# A nanobody against a phosphohexomutase C-terminal domain

The target was an alpha-D-phosphohexomutase C-terminal domain-containing protein from Pseudomonas syringae.

Target sequence: MTDVTKFSIIEALEKDAQWGDAKLTTIDGVRVDYPKGWGLVRASNTTPVLVLRFEAETQAELERIQGVFHAELKKVAPDLDLPF

Starting nanobody: QVQLVESGGGLVQPGGSLRLSCAASGSDFSKKAMGWYRQAPGKQRELVAHITSDGITKYADSVKGRFTISRDNAKNTVYLQMNSLKPEDTAVYYCNEFNEETIGGITTYVVRLHSWGQGTQVTVSS

Folding the sequences together gives this model.
């Protein structure tokens, strides 16, 4: 992954990702709001990292949202290694 | 700069066992989540096991019941005990660290876009 940047990943998610029945906000990264939880991915301005945040009413919904983010991130950055 | 060194791989027969070690330096290990990954020839690298800083573990379905991740914060080391090994487990195994926190119900991950170390080869063959 020599030319993939944190910003190119965010741009690709904004363009191509499929989030389902959700409200999308793209002002600072990609925030996806579902009825019972949400997920966010954004690029750090100062370091080569992505910051992901998740919250949900139940553990099952949390894992579902994380699974959606995992799948969509791997589509745009197949070499990205995720801890979820 | 964090340094992660994987060891403990080798050649083993099907049904055998190996214990992998990942020694960390240059970071506050006790505050980090740690993961083991593997990459077989021609395949993408996949997460095998993950352990949080407070010891909560998660495993890929393909290894549940056979692999156990553990950590020793005094030695800055994470381990992967691999039992009942199968030819499908043949891969180079890598470790990595992650920031993972849950505060006020919100789980945060910091994922680094970095190159990997050399890893440790595990070969399961007759």
């Amino acid at each position: 992954m020599t030319d993939v940047t944190k910003f190119s990943i965010i741009e690709a998610l904004e363009k191509d990702a499929q989030w389902g029945d959700a409200k999308l906000t793209t002002i600072d990264g990609v925030r996806v709001d579902y009825p019972k939880g949400w997920g966010l991915v954004r690029a750090s301005n100062t370091t080569p990292v992505l910051v992901l945040r998740f919250e949900a009413e139940t553990q099952a919904e949390l894992e579902r949202i994380q699974g959606v983010f995992h799948a969509e991130l791997k589509k745009v950055a197949p070499d990205l290694d995720l801890p979820f | 700069q964090v340094q992660l060194v994987e060891s403990g791989g080798g050649l083993v027969q099907p049904g055998g066992s190996l214990r992998l070690s990942c020694a960390a330096s240059g970071s506050d290990f006790s505050k980090k989540a740690m993961g083991w990954y593997r990459q077989a020839p021609g395949k993408q690298r996949e997460l095998v096991a993950h352990i949080t800083s407070d010891g909560i573990t998660k495993y890929a379905d393909s290894v549940k019941g056979r692999f156990t991740i553990s950590r020793d914060n005094a030695k800055n080391t994470v381990y992967l005990q691999m039992n009942s090994l199968k030819p499908e487990d043949t891969a180079v195994y890598y470790c990595n660290e992650f920031n993972e926190e849950t505060i006020g119900g919100i789980t945060t991950y910091v994922v680094r876009l970095h190159s990997w170390g050399q890893g440790t080869q595990v070969t399961v063959s007759s």

Residues are numbered sequentially along each chain, without an antibody scheme. All structures and binding outcomes here were computed, and none was measured.

## The site

The binder's CDR3 lay along a target strand, with Thr107, Tyr109 and Val111 making backbone hydrogen bonds to target Phe54, Leu52 and Leu50, respectively. Binder Leu113 continued the pairing at target Pro48. Nearby, the target's C-terminal loop presented Asp81 to framework residues Tyr37, Arg45 and Trp116, and Pro83 to binder Leu47 and Phe98.

Each mutant was built on and compared with the template, the best design up to that point.

## CDR3 along the target strand

The first mutant combined F98R, G104I, G105Q and R112Y. Phe98 had packed on target Pro83 and Arg112 on target Val49, while both glycines grazed target Glu55. Binding was predicted to deteriorate. No reliable pose emerged, and burying a charge against Pro83 is one possible cause.

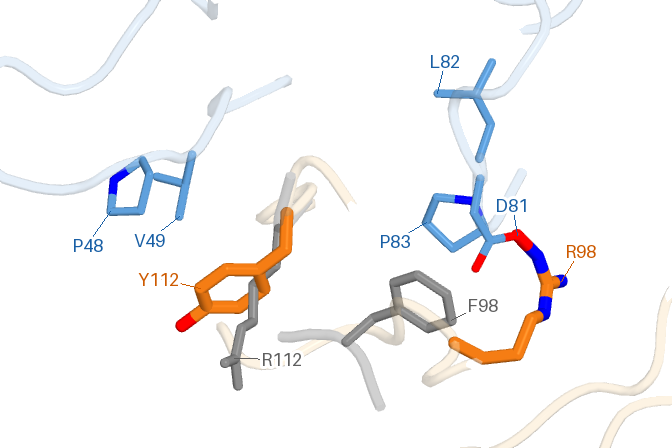
R112Y and F98R near target Val49, Asp81 and Pro83, with old side chains gray, new ones orange and target residues blue. These views use one predicted model apiece and draw its polar contacts as dashes; the description keeps to bonds found in a majority of the models.

F98R was next paired with T108S, at a threonine that hydrogen-bonded to and packed against target Arg53. The predicted consequence for complex formation was a loss, again without a dependable pose. Serine keeps the hydroxyl, so suspicion fell on the shared F98R, although it was never tested alone.

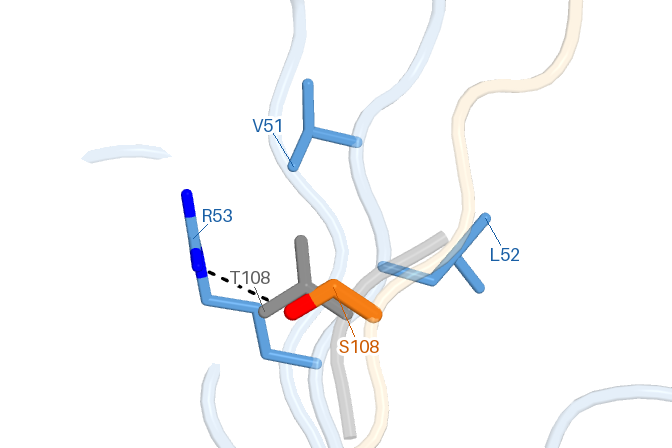
T108S beside target Val51, Leu52 and Arg53.

H50Q, I106F, Y109W and R112L came together. His50 had brushed target Pro83, and Arg112 lay on target Val49. Ile106 packed on target Trp38, Arg53 and Glu55, and Tyr109 on target Leu52, Phe54, Pro83 and Phe84. If these changes were made, the model suggested, binding would be compromised. The complex was poorly defined, perhaps because larger rings crowded two already occupied sites.

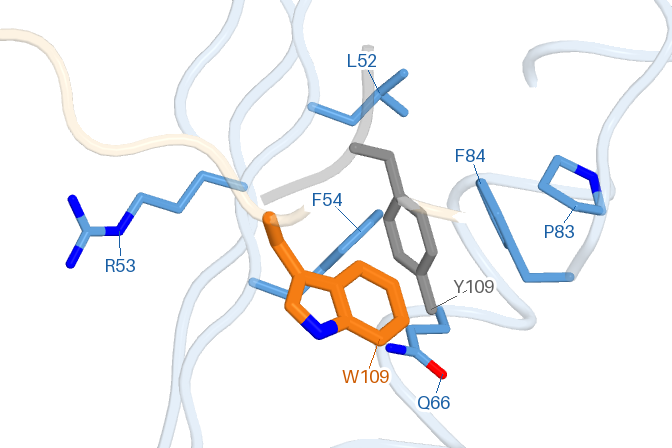
Y109W among target Leu52, Phe54, Pro83 and Phe84.

Another mutant carried N99D, E100P, T102I and T107I. Of the old residues only Thr107 held a steady contact, its backbone bond to target Phe54. The substitutions reduced predicted affinity and left the pose uncertain. Contacts do not explain this, though proline may have restricted the loop's shape.

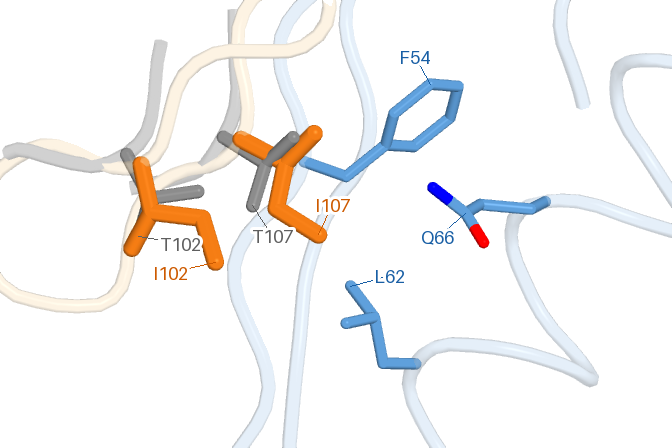
T107I and T102I, with target Phe54, Leu62 and Gln66.

G104R and V110I changed a glycine that skimmed target Glu55 and a valine resting on target Val49. Predicted binding improved greatly, and this became the template. The new residues kept the same partners, while binder Tyr37 gained a hydrogen bond to the target Leu82 backbone, Asn96 gained one to target Asp81, and His50 packed on target Pro83. Isoleucine, larger but still suited to a strand, may have seated the binder better, though the pair was not separated.

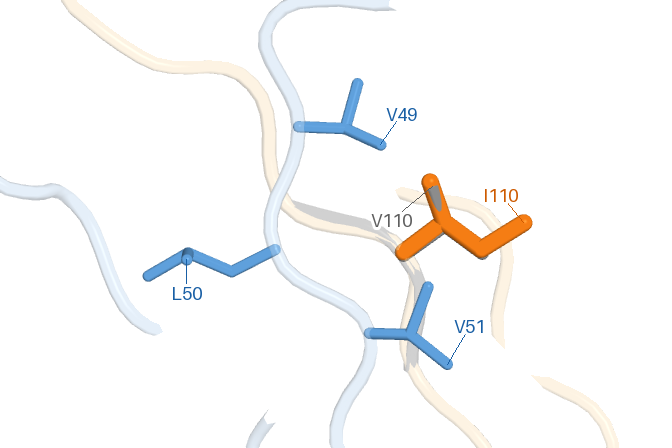
V110I against target Val49, Leu50 and Val51.

## The middle of CDR3, near Phe54 and Glu55

I106K and T107D put charges in place of the isoleucine on target Trp38, Arg53 and Glu55 and the threonine paired with target Phe54. A large loss in complex formation was predicted, with no trustworthy pose. Lysine might have complemented Glu55, but it would also approach Arg53, and aspartate is a poor strand former.

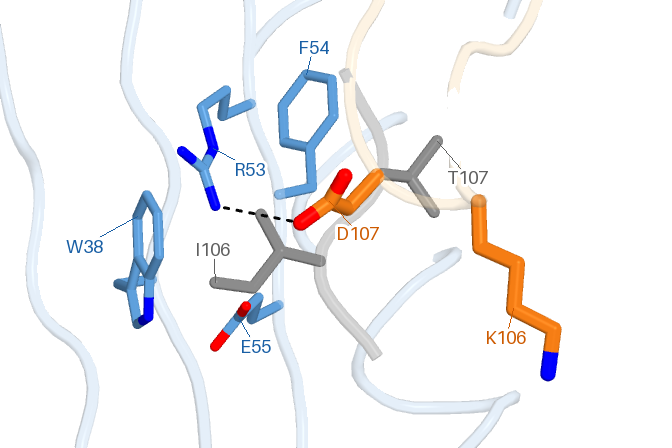
T107D and I106K near target Trp38, Arg53, Phe54 and Glu55.

N99E, T102I, R104G and T107I followed. Asn99 and Thr102 had no steady partners, Arg104 grazed target Glu55, and Thr107 paired with target Phe54. With these changes binding would probably be improved, and all four were carried forward. Ile107 kept the backbone bond, binder Ile110 added packing on target Val51, and His50 reached target Phe84. Arg104 thus looked dispensable, pointing to V110I for the earlier gain. T102I and T107I had also appeared in a poorer mutant, so N99D, E100P or the older background probably accounted for that result.

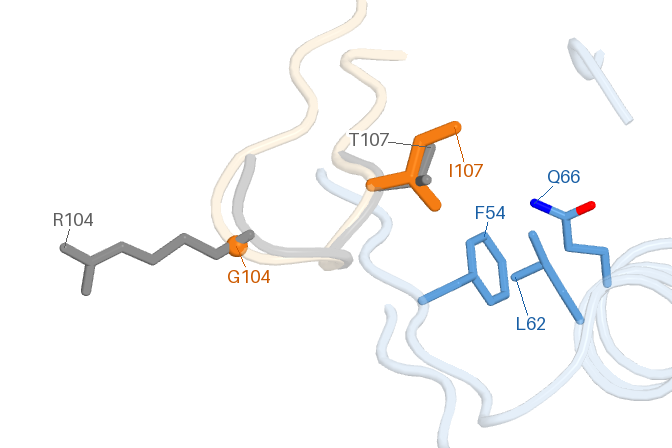
T107I and R104G, with target Phe54, Leu62 and Gln66.

E100V and G105K replaced a glutamate with no steady contact and a glycine lightly touching target Phe54 and Glu55. The substitutions enhanced predicted affinity, and both entered the template. Val100 still had no stable partner, while Lys105 also brushed target Ala56 and Glu57. Binder Gln44 gained packing on target Lys74, although the Tyr37 hydrogen bond and the His50 packing disappeared. Making CDR3 less negative may have suited this acidic stretch of the target.

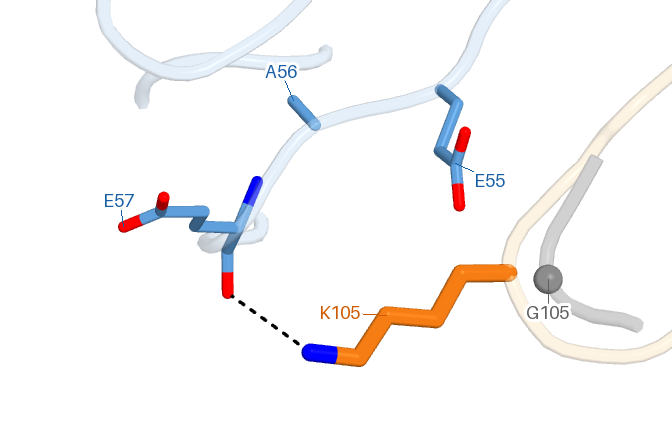
G105K beside target Glu55, Ala56 and Glu57.

## The surface around Leu52 and Pro83

I106S and Y109R replaced the isoleucine over target Trp38 and the tyrosine spanning target Leu52, Phe54, Pro83 and Phe84. Modelled binding deteriorated sharply. The binder could not be placed with confidence, plausibly because two hydrophobic patches had lost their cover.

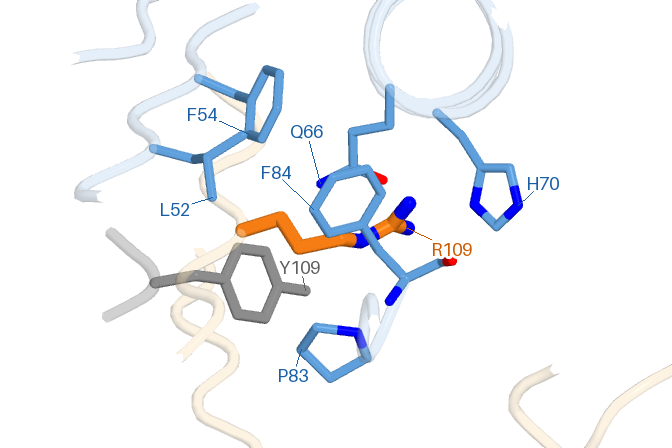
Y109R near target Leu52, Phe54 and Phe84, with the mutant laid onto the template's pose.

Y109Q changed that same tyrosine, together with S115R at a serine just touching target Asp81. The computed consequence was a large loss, with no settled pose. Any attraction between arginine and Asp81 apparently could not offset removing the aromatic ring.

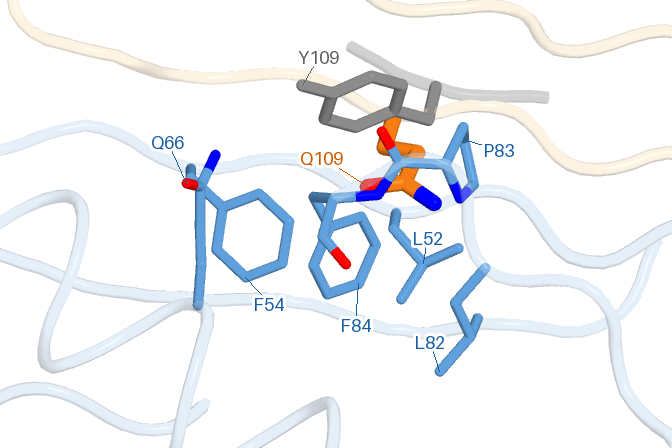
Y109Q near target Leu52, Phe54 and Pro83, with the mutant superposed on the template's pose.

F98W and I110P altered the residues packing on target Pro83 and Val49, respectively. If both were made, binding would probably be severely compromised. Trp98 found no steady contact, Pro110 only grazed target Leu50 and Val51, and binder Tyr37 lost its packing on target Asp81 and Leu82. Proline may have distorted the paired strand, or tryptophan may have been too bulky.

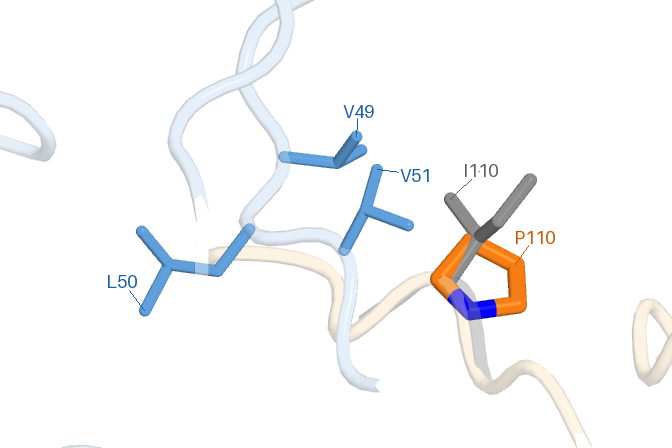
I110P beside target Val49, Leu50 and Val51.

## The two ends of the paired strand

K58F, N96Y, T108D and L113D were tried together. Lys58 had skimmed target Pro83 and Phe84, while Asn96 and Thr108 hydrogen-bonded to target Asp81 and Arg53, respectively. Leu113 packed on target Lys6, Pro48 and Leu50. The substitutions greatly reduced predicted affinity. Asp108 did form a salt bridge with Arg53, and Phe58 met target Leu62 and Glu63, but Tyr96 lost Asp81 and Asp113 moved to target Met1, abandoning the backbone bond to Pro48. The new contacts seem to have been worth less than those surrendered.

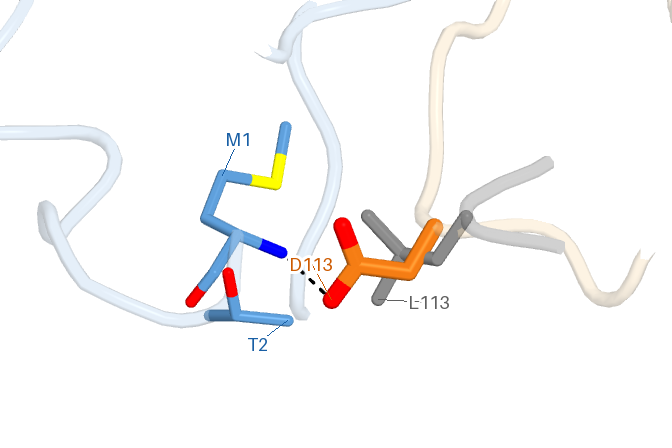
L113D near target Met1 and Thr2, with the template laid onto the mutant's pose.

K105G and I107T restored two starting residues, where lysine had brushed target Phe54 through Glu57 and isoleucine had paired with Phe54. Predicted binding remained comparable, and the template was retained. Thr107 kept the backbone bond, while binder Thr108 traded its hydrogen bond to target Arg53 for packing. Unless their effects cancelled, neither Lys105 nor Ile107 contributed much, which points to E100V and the other accompanying changes for those earlier gains.

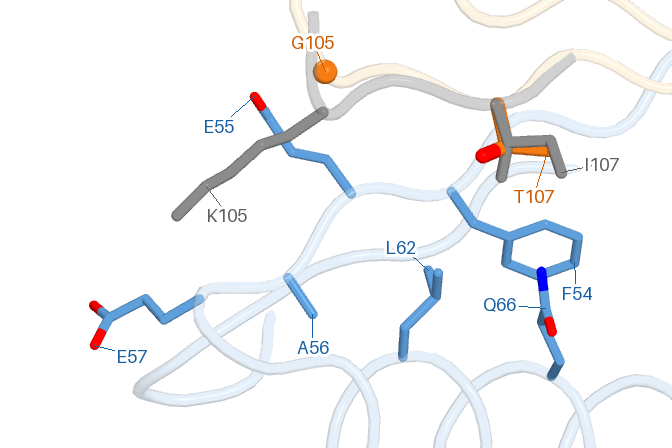
I107T and K105G near target Phe54, Glu55 and Glu57.

I106P, I107Y, Y109L and I110P rewrote the segment lying on target Trp38, Phe54, Leu52 and Val49. The model predicted a large loss in complex formation and gave no convincing pose. Two prolines probably disrupted the strand, though the missing Tyr109 ring could also have mattered.

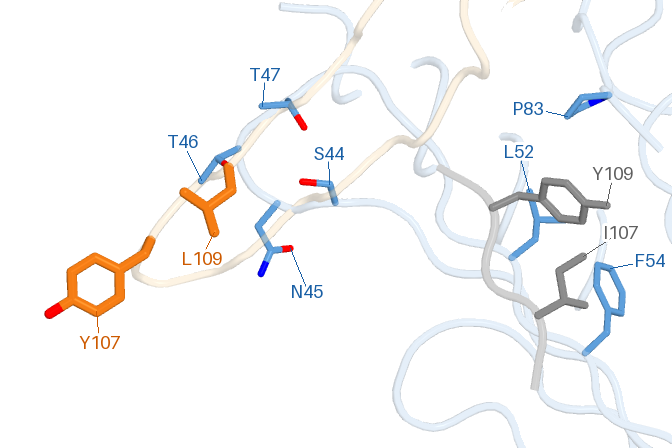
Y109L and I107Y with target Asn45, Leu52, Phe54 and Pro83, the mutant overlaid on the template's pose.

I106L, T108V, V111K and R112K came next. Ile106 had covered target Trp38, Thr108 bonded to target Arg53, Val111 packed on target Leu50, Leu52 and Pro83, and Arg112 grazed target Val49. With these changes binding would probably be badly compromised. No clear pose was found, and the likeliest cause was lysine entering the hydrophobic site of Val111.

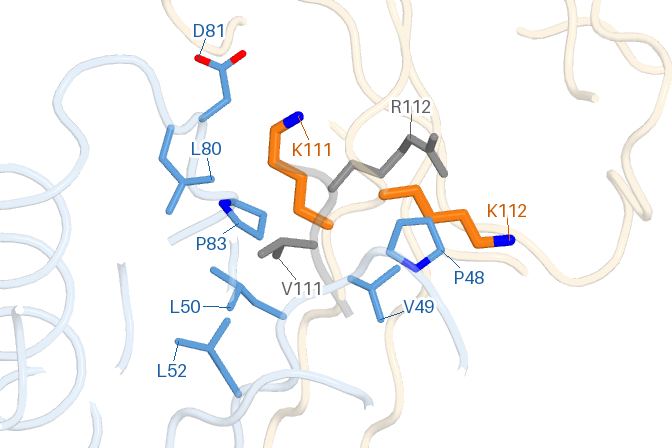
V111K and R112K near target Val49, Leu50, Leu52 and Pro83.

F98Y and L113N changed the ring on target Pro83 and the leucine on target Lys6, Pro48 and Leu50. The substitutions sharply reduced predicted affinity. Tyr98 still packed on Pro83, but Asn113 shifted to target Met1, as aspartate had, and binder Tyr37 lost its packing. The recurring shift suggests that position 113 needs a nonpolar side chain.

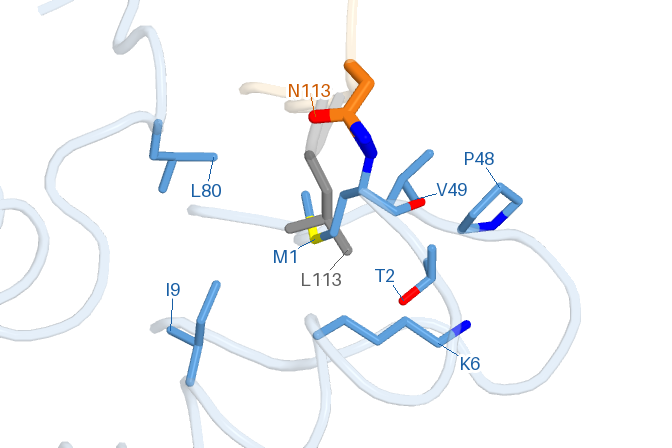
L113N with target Met1, Lys6, Ile9 and Pro48.

F98W, I106F, Y109L and S115V replaced residues that had touched target Pro83, Trp38, Leu52 and Asp81, respectively. Computed binding deteriorated markedly, without a credible pose. All the new side chains were hydrophobic, so shape probably mattered as well as polarity.

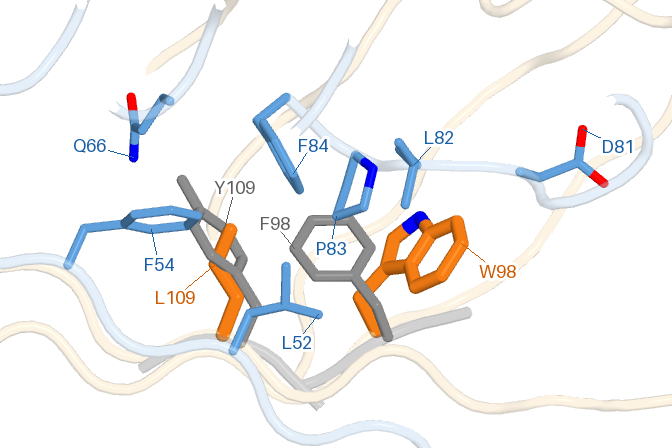
Y109L and F98W near target Leu52, Phe54, Pro83 and Phe84.

## The resulting complex

The best design carried N99E, E100V, T102I, G105K, T107I and V110I. It was predicted to bind far better than the starting nanobody, with a confidently modelled interface.

Final sequence: QVQLVESGGGLVQPGGSLRLSCAASGSDFSKKAMGWYRQAPGKQRELVAHITSDGITKYADSVKGRFTISRDNAKNTVYLQMNSLKPEDTAVYYCNEFEVEIIGKIITYIVRLHSWGQGTQVTVSS

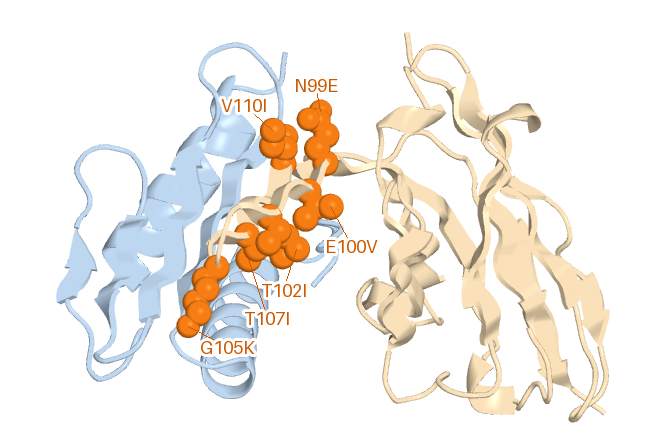
The whole final complex, with the target pale blue, the binder pale orange and side chains differing from the start as orange spheres.

## What this target wants

The predictions favor an unbroken CDR3 strand, pairing through binder positions 107, 109, 111 and 113 with target Phe54, Leu52, Leu50 and Pro48. They favor closely fitted hydrophobic side chains along it: isoleucine at 106 over target Trp38, tyrosine at 109 between target Leu52 and Phe84, isoleucine at 110 on target Val49, valine at 111 and leucine at 113. Binder Thr108 supplies a hydroxyl for target Arg53.

At the target's C-terminal loop, they favor keeping binder Phe98 and Leu47 on Pro83, with Tyr37, Arg45 and Asn96 around Asp81. Binder positions 99, 100, 102, 104 and 105 offer room for variation, and 107 accepts threonine or isoleucine.

The predictions disfavor prolines in CDR3, polar or charged replacements for the hydrophobic anchors, and larger rings at 98, 106 or 109. Because every mutant carried several changes, these preferences are inferences from recurring patterns.